Researcher: A tryptophan sits in a loop at this site on the target, a Eubacteriales protein of the alkyl hydroperoxide reductase/thiol-specific antioxidant/Mal allergen family.

The target sequence is: MQETKTETVETTEATPAPVMAPDFTLEDINGKQVRLSDLRGKKVLINFWTTWCKYCRVEMPELQKFYEQTKDKNWQILTVNITRSERSISDVKDYLKTNNFTFPVLLDKTGQVAAQYGINSIPTSFILNEKGEVIQTKMGPFSQQELTELAK

Our starting 68-residue minibinder is: DEEEMMKEFINFMLNFWDYVDNGEFDEKMSKFKDEKLLKKFLGYYDEDMEKEFMKEYRKYLRRKRRRQ

Predicted starting complex, target first:
């Protein structure tokens, strides 16, 4: 019988550890390269979305508000458009312009970042701590109250 | 159940253009057998995307009918 109850010599079961968000480099809507690992030191909200997603569209005004409230704080919002599933990048640009959304938009043109993050529903968001570890996963849209709480 | 099928349909739609382009649409579409439920799920999408899906879905139904 093993005498160790908190750490086993056999190590057949791992203690849950913080999960590092997979790193990526994507081009934003303006052609600027953005690398996730360059954002260490900030809390990060990563949001996966498409223009045809009704629930994404419902939450976007609240995400814009969150962006405006937090851009001078220790927060970074990154929205990742799953561009592989869009009809065109033109549709993405038109949507953002029509709605006056100014939050960062990264283009996952190949869909590889969405696959790497295991995205099987949208919107899906990840909250990262300053070390790049995932501390929360949110499936479905954030409410205004949830985003207000995060902004504190 | 309905929630699980909705998640599967969203995943299908995330890959929609790939499935159309690569000839995989019929294989991937075959698990969605409840047309009433599909209509409900399509309400999740904007009008343009619904039109694109219905264009390919009608082609799929014609192919399926011919296979006997």
């Amino acid at each position: 019988m093993q005498e160790t109850k908190t750490e086993t010599v056999e190590t057949t079961e791992a203690t849950p550890a913080p999960v590092m968000a997979p790193d990526f480099t994507l081009e934003d809507i303006n052609g600027k390269q953005v690398r996730l690992s360059d954002l260490r030191g900030k809390k990060v909200l990563i949001n996966f979305w498409t223009t045809w997603c009704k629930y994404c569209r419902v939450e976007m005004p609240e995400l814009q508000k969150f962006y405006e409230q937090t851009k001078d704080k220790n927060w970074q919002i990154l929205t990742v458009n799953i561009t592989r599933s869009e009809r065109s990048i033109s549709d993405v640009k038109d949507y953002l312009k029509t709605n006056n959304f100014t939050f960062p938009v990264l283009l996952d043109k190949t869909g590889q970042v969405a696959a790497q993050y295991g995205i099987n529903s949208i919107p899906t968001s990840f909250i990262l701590n300053e070390k790049g570890e995932v501390i929360q996963t949110k499936m479905g849209p954030f409410s205004q109250q949830e985003l207000t709480e995060l902004a504190k | 159940d309905e929630e699980e099928m909705m998640k599967e349909f969203i995943n299908f739609m995330l890959n929609f253009w790939d499935y159309v382009d690569n000839g995989e649409f019929d294989e991937k579409m075959s698990k969605f057998k409840d047309e009433k439920l599909l209509k409900k799920f399509l309400g999740y999408y904007d009008e343009d995307m619904e039109k694109e899906f219905m264009k390919e879905y009608r082609k799929y139904l014609r192919r399926k009918r011919r296979r006997q």

Modeller: None of these binders has been made or assayed, so structures and outcomes alike are predictions. That tryptophan is Trp52. Of the residues we discuss, those numbered below 50 are the binder's and the rest are the target's. Each candidate is compared with the baseline, the best design so far.

Researcher: What do phenylalanine in place of Ile10 and isoleucine in place of Met49 do to binding?

Modeller: They enhance predicted binding and become the baseline. In the first helix, Ile10 touches only Ser121, whereas the broader ring also reaches Trp52, Ile119, Asn120 and Ile122, probably burying more nonpolar surface. Position 49, in the fourth helix, stays against Trp52. Either swap could contribute.

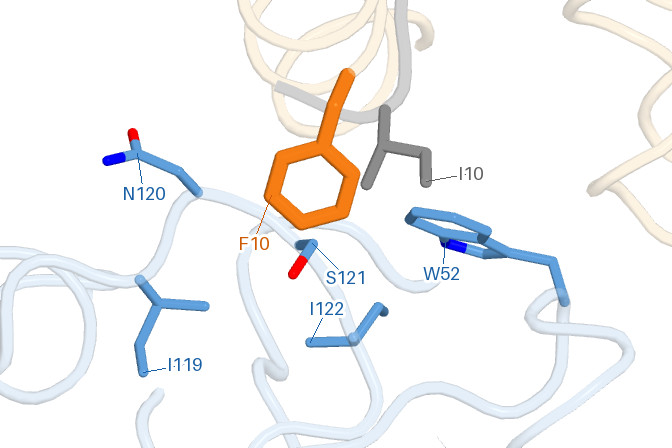
Phenylalanine (orange) in place of Ile10 (gray), with target Trp52 and Ile119 through Ile122 (blue). Here and below, any dashes link polar atoms that lie close in one sampled model; some don't hold up in repeat predictions, and the text doesn't count them.

Researcher: With tryptophan in place of both Leu14 and Ile49, does the binder hold on differently?

Modeller: Yes, its predicted hold is far weaker, with no reliable pose. Leu14 nestles against Trp52, Ile82 and Ser85, and Ile49 against Trp52. The bulky rings may not fit.

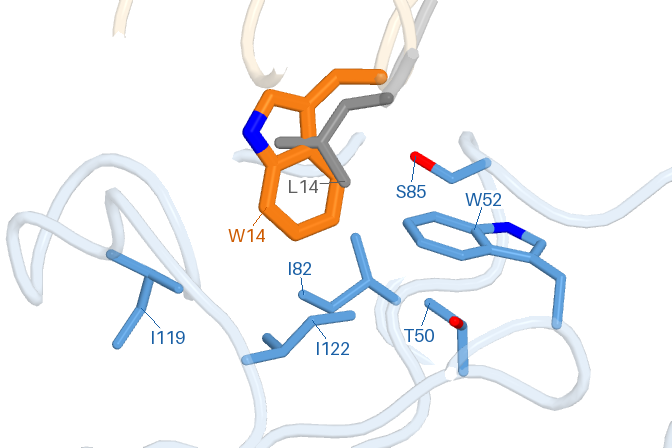
Tryptophan in place of Leu14, near target Trp52, Ile82 and Ser85.

Researcher: Will glutamate in place of Lys7, with threonine in place of Ile49, bind worse?

Modeller: Yes, far worse in the prediction. Position 7 still touches Asn120 and position 49 still touches Trp52, so the contacts don't explain it. The reversed charge or the added polarity beside Trp52 might.

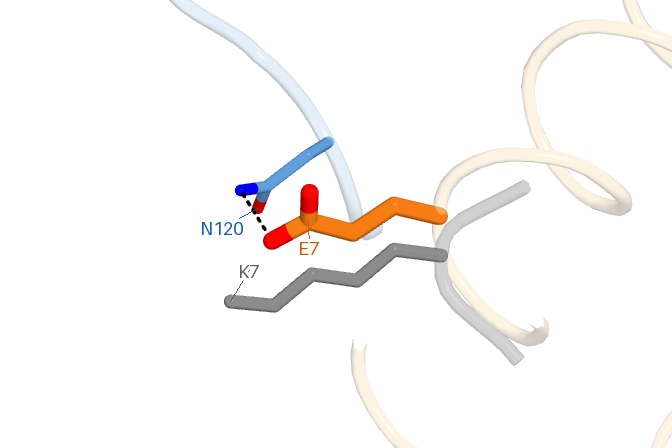
Glutamate in place of Lys7, beside target Asn120.

Researcher: How do glutamate in place of Phe10 and alanine in place of Leu14 alter the interaction?

Modeller: It is expected to diminish greatly, and the placement becomes uncertain. Both original side chains cover Trp52. Glutamate would be costly to bury, and alanine probably leaves a gap.

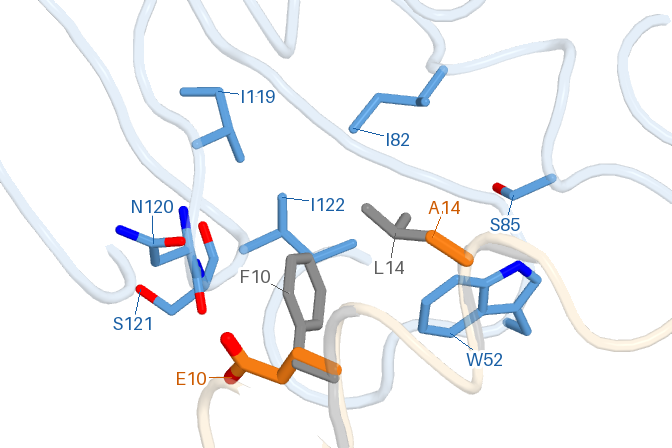
Glutamate in place of Phe10 and alanine in place of Leu14, laid onto the baseline pose near target Trp52, Ile82 and Ile122.

Researcher: Are aspartate in place of Leu14 and valine in place of Ile49 neutral?

Modeller: No, they are predicted to be highly detrimental, leaving no dependable arrangement. Aspartate brings charge to where leucine meets Trp52 and Ile82, while valine offers Trp52 less surface.

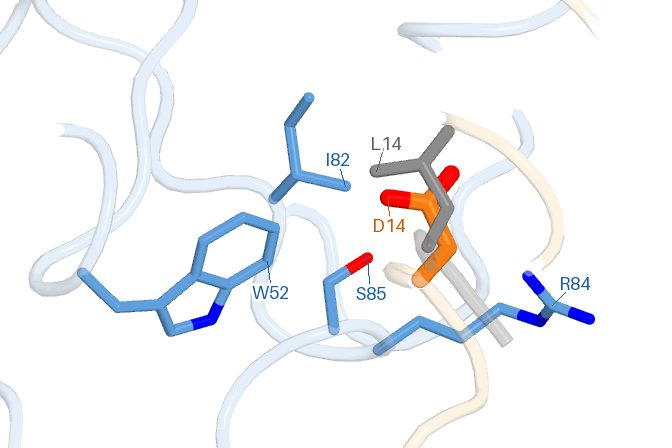
Aspartate in place of Leu14, near target Trp52, Ile82, Arg84 and Ser85.

Researcher: Does binding survive alanine in place of Leu14 and valine in place of Asp46?

Modeller: No, modelled binding weakens sharply and no clear pose emerges. Asp46, in a loop, makes a backbone hydrogen bond with Trp52 and a salt bridge with Arg57. Valine cannot form that bridge, and alanine gives up most of leucine's packing.

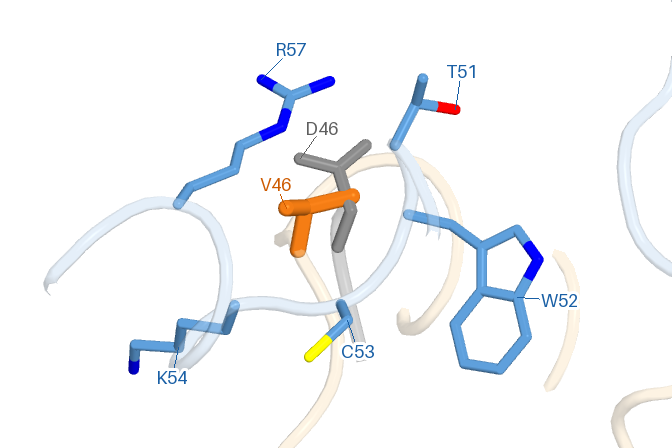
Valine in place of Asp46, near target Trp52, Lys54 and Arg57.

Researcher: What do serine in place of Phe10 and aspartate in place of Asn15 do?

Modeller: They severely impair predicted binding, and the docking is unreliable. Asn15 only grazes Arg84, so I suspect the loss of the ring's broad packing, though the swaps aren't separated.

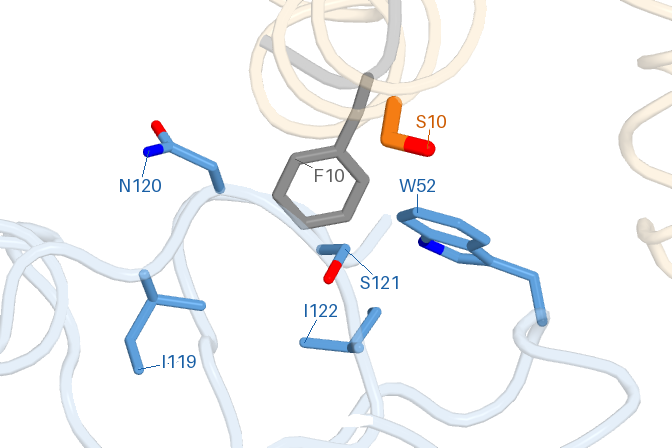
Serine in place of Phe10, near target Trp52 and Ile119 through Ile122.

Researcher: Do lysine in place of Phe10 and glutamine in place of Tyr45 change the hold?

Modeller: Yes, the computed hold is much poorer, without a settled pose. Phe10 and the loop residue Tyr45 both lie against Trp52, and polar replacements probably suit its ring less well.

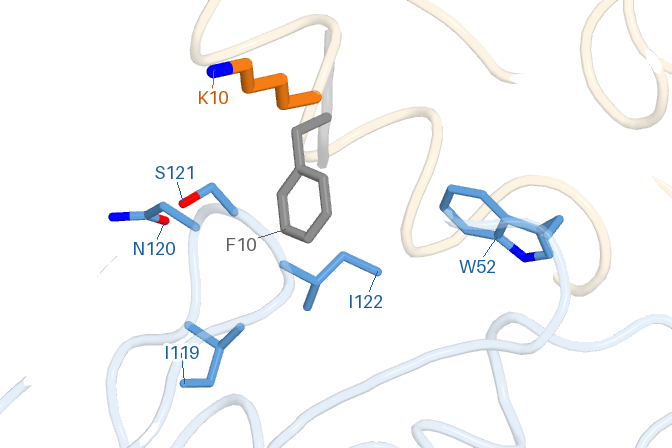
Lysine in place of Phe10, near target Trp52 and Ile119 through Ile122.

Researcher: Will leucine in place of Phe10, with glutamate in place of Lys39, bind worse?

Modeller: No, it is predicted to bind better, and both swaps enter the baseline. Leucine keeps the ring's partners except Ile119, while Met13 gains contact with Trp52, so position 10 apparently needn't be aromatic. Position 39, in the third helix, has no lasting target contact either way. The contacts don't settle which swap helps.

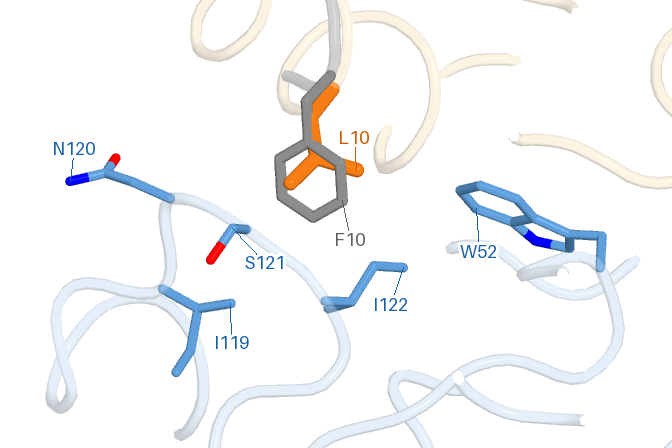
Leucine in place of Phe10, near target Trp52 and Ile119 through Ile122.

Researcher: How do valine in place of Gly43 and phenylalanine in place of Asp46 alter the interaction?

Modeller: It is greatly diminished in the prediction. Position 43 keeps its backbone bond to Lys54, but position 46 loses both the Arg57 bridge and its backbone bond with Trp52. Tyr45 takes over Tyr44's backbone bond with Lys54, and Leu10 and Leu14 leave Trp52. New contacts with Ile119 and Ile122 apparently don't compensate.

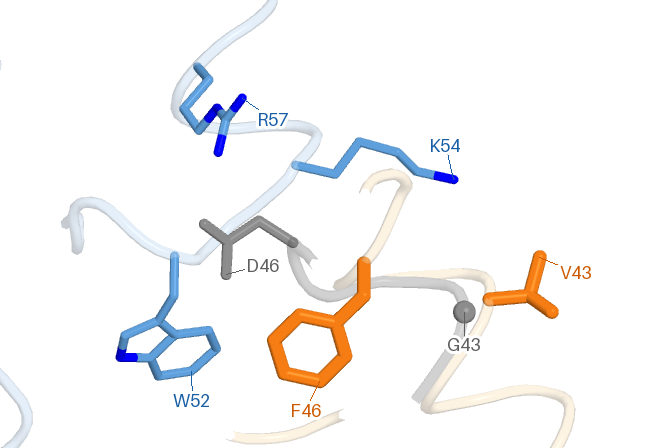
Valine in place of Gly43 and phenylalanine in place of Asp46, near target Trp52, Lys54 and Arg57.

Researcher: Are methionine in place of Asn15 and alanine in place of Ile49 neutral?

Modeller: No, the predicted harm is large. In this baseline Asn15 hydrogen-bonds to Arg84, which methionine merely brushes. Alanine still touches Trp52, but presumably covers less of it.

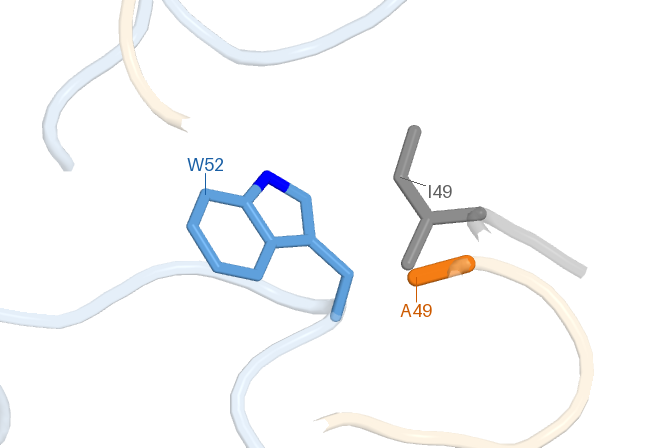
Alanine in place of Ile49, beside target Trp52.

Researcher: Does binding survive glutamate in place of both Lys7 and Asp46, plus valine in place of Ile49?

Modeller: No, expected binding falls steeply, with no trustworthy pose. Glutamate preserves Asp46's charge, but its extra length may misalign the Arg57 bridge. The swaps beside Asn120 and Trp52 could equally be responsible.

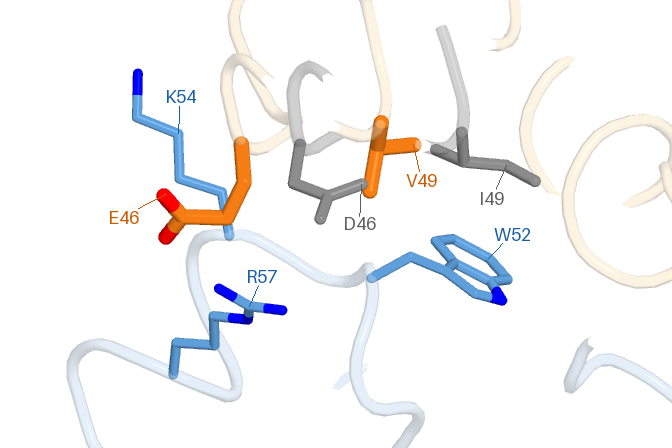
Glutamate in place of Asp46 and valine in place of Ile49, near target Trp52, Lys54 and Arg57.

Researcher: What do methionine in place of Leu14 and histidine in place of Tyr45 do?

Modeller: They strongly impair modelled binding and leave the pose undefined. Both positions border Trp52. Methionine is more flexible than leucine and histidine is a smaller, polar ring, so being nonpolar or aromatic may not be enough.

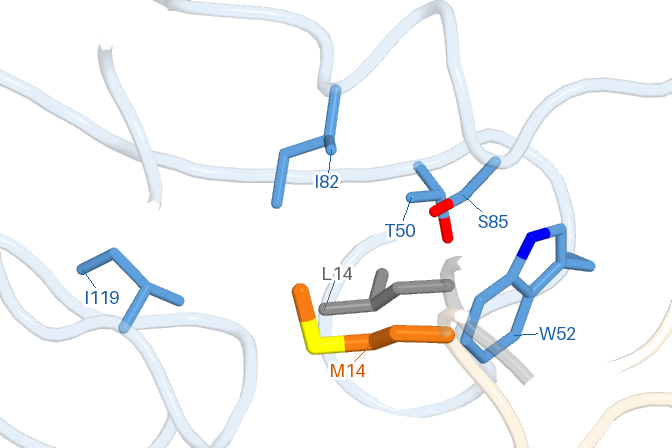
Methionine in place of Leu14, near target Trp52, Ile82 and Ser85.

Researcher: Do phenylalanine in place of Lys7 and methionine in place of Tyr45 change the hold?

Modeller: Yes, the predicted hold is far weaker, with no convincing placement. A ring may suit polar Asn120 poorly, or flexible methionine may support Trp52 less firmly than tyrosine.

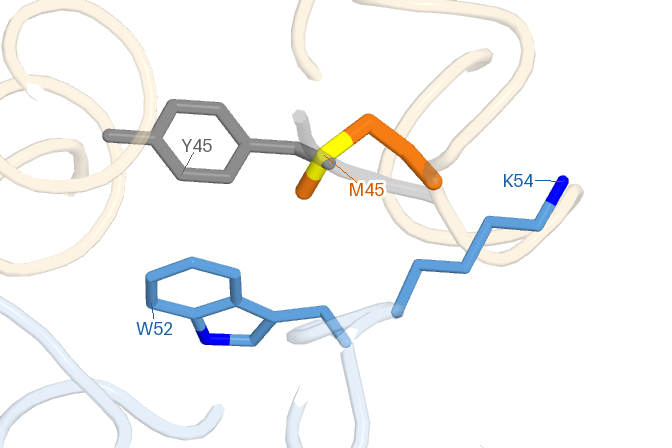
Methionine in place of Tyr45, near target Trp52 and Lys54.

Researcher: Will isoleucine in place of Leu10, serine in place of Asp18 and methionine in place of Ile49 bind worse?

Modeller: Yes, much worse by prediction. Position 10 retains only Ser121, and Asp18's salt bridge with Arg84 becomes a hydrogen bond. Methionine still meets Trp52, but Lys7 loses Asn120, Met13 loses Trp52 and Leu14 loses Ile82. The first helix seems less well seated, despite new hydrogen bonds from Tyr44 and Tyr45.

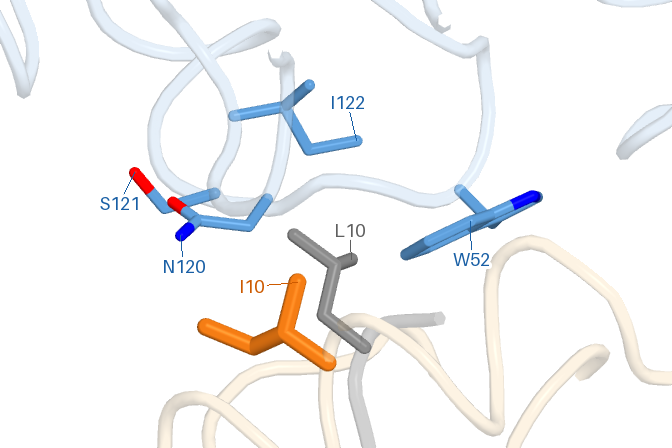
Isoleucine in place of Leu10, near target Trp52, Asn120, Ser121 and Ile122.

Researcher: How do isoleucine in place of Leu14 and leucine in place of Glu24 alter the interaction?

Modeller: The predicted interaction is enhanced, and this becomes the baseline. Isoleucine gives up Trp52 but keeps Ile82 and Ser85, adding a backbone hydrogen bond with Ser85. Position 24, in the second helix, makes no steady target contact before or after, so any effect there is probably indirect.

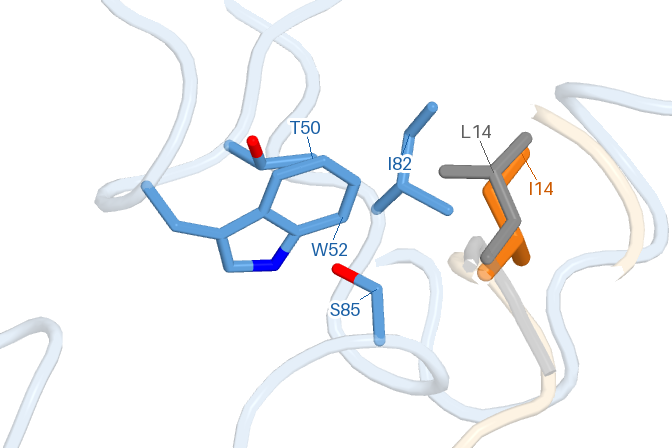
Isoleucine in place of Leu14, near target Trp52, Ile82 and Ser85.

Researcher: Are phenylalanine in place of Leu10, leucine in place of Ile14 and leucine in place of Tyr45 neutral?

Modeller: No, they are predicted to be beneficial, and all are kept. Phe10 regains Ile119, Leu14 trades the Ser85 backbone bond for Trp52, and Leu45 maintains contact with Trp52. Asp18 stops packing against Arg84. Better nonpolar cover around the tryptophan is plausible, but no swap is isolated.

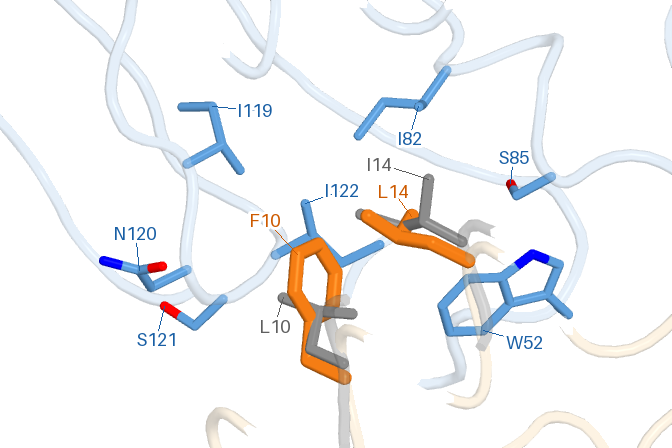
Phenylalanine in place of Leu10 and leucine in place of Ile14, near target Trp52, Ile82, Ser85 and Ile119 through Ile122.

Researcher: Which design is best overall?

Modeller: That last candidate, predicted to bind far better than the start and with a confidently modelled interface. It carries Phe10, Leu24, Glu39, Leu45 and Ile49.

Its sequence is: DEEEMMKEFFNFMLNFWDYVDNGLFDEKMSKFKDEKLLEKFLGYLDEDIEKEFMKEYRKYLRRKRRRQ

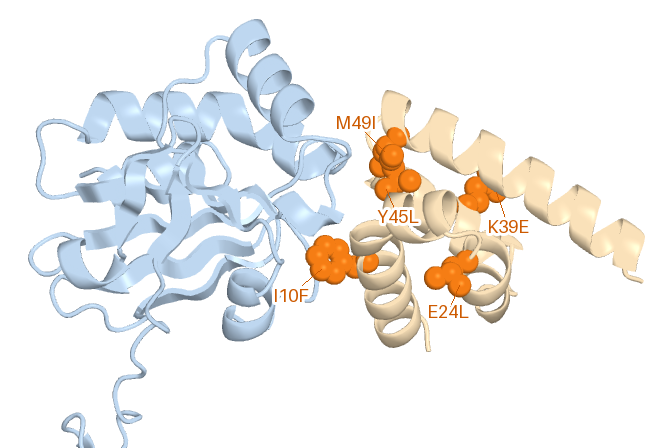
The final complex, with the target pale blue, the binder pale orange and side chains that differ from the start as orange spheres.

Researcher: What does this target want from a binder?

Modeller: The predictions favor a nonpolar collar around the target's Trp52: phenylalanine or leucine at binder position 10, leucine at 14 (or isoleucine, leaning on Ile82 and Ser85), leucine or tyrosine at 45, and isoleucine at 49, supported by Met13.

Around it, they favor keeping Asp46 paired with Arg57, and the backbone bonds from Gly43 and Tyr44 to Lys54 and from Asp46 to Trp52. Lys7, Asn15 and Trp17 line the edge, against the target's Asn120, Arg84 and Arg87 respectively.

They disfavor charged or small side chains at 10 and 14, tryptophan or methionine at 14, shrinking Ile49 and replacing Asp46. Since swaps always come in groups, these preferences are inferences from combinations.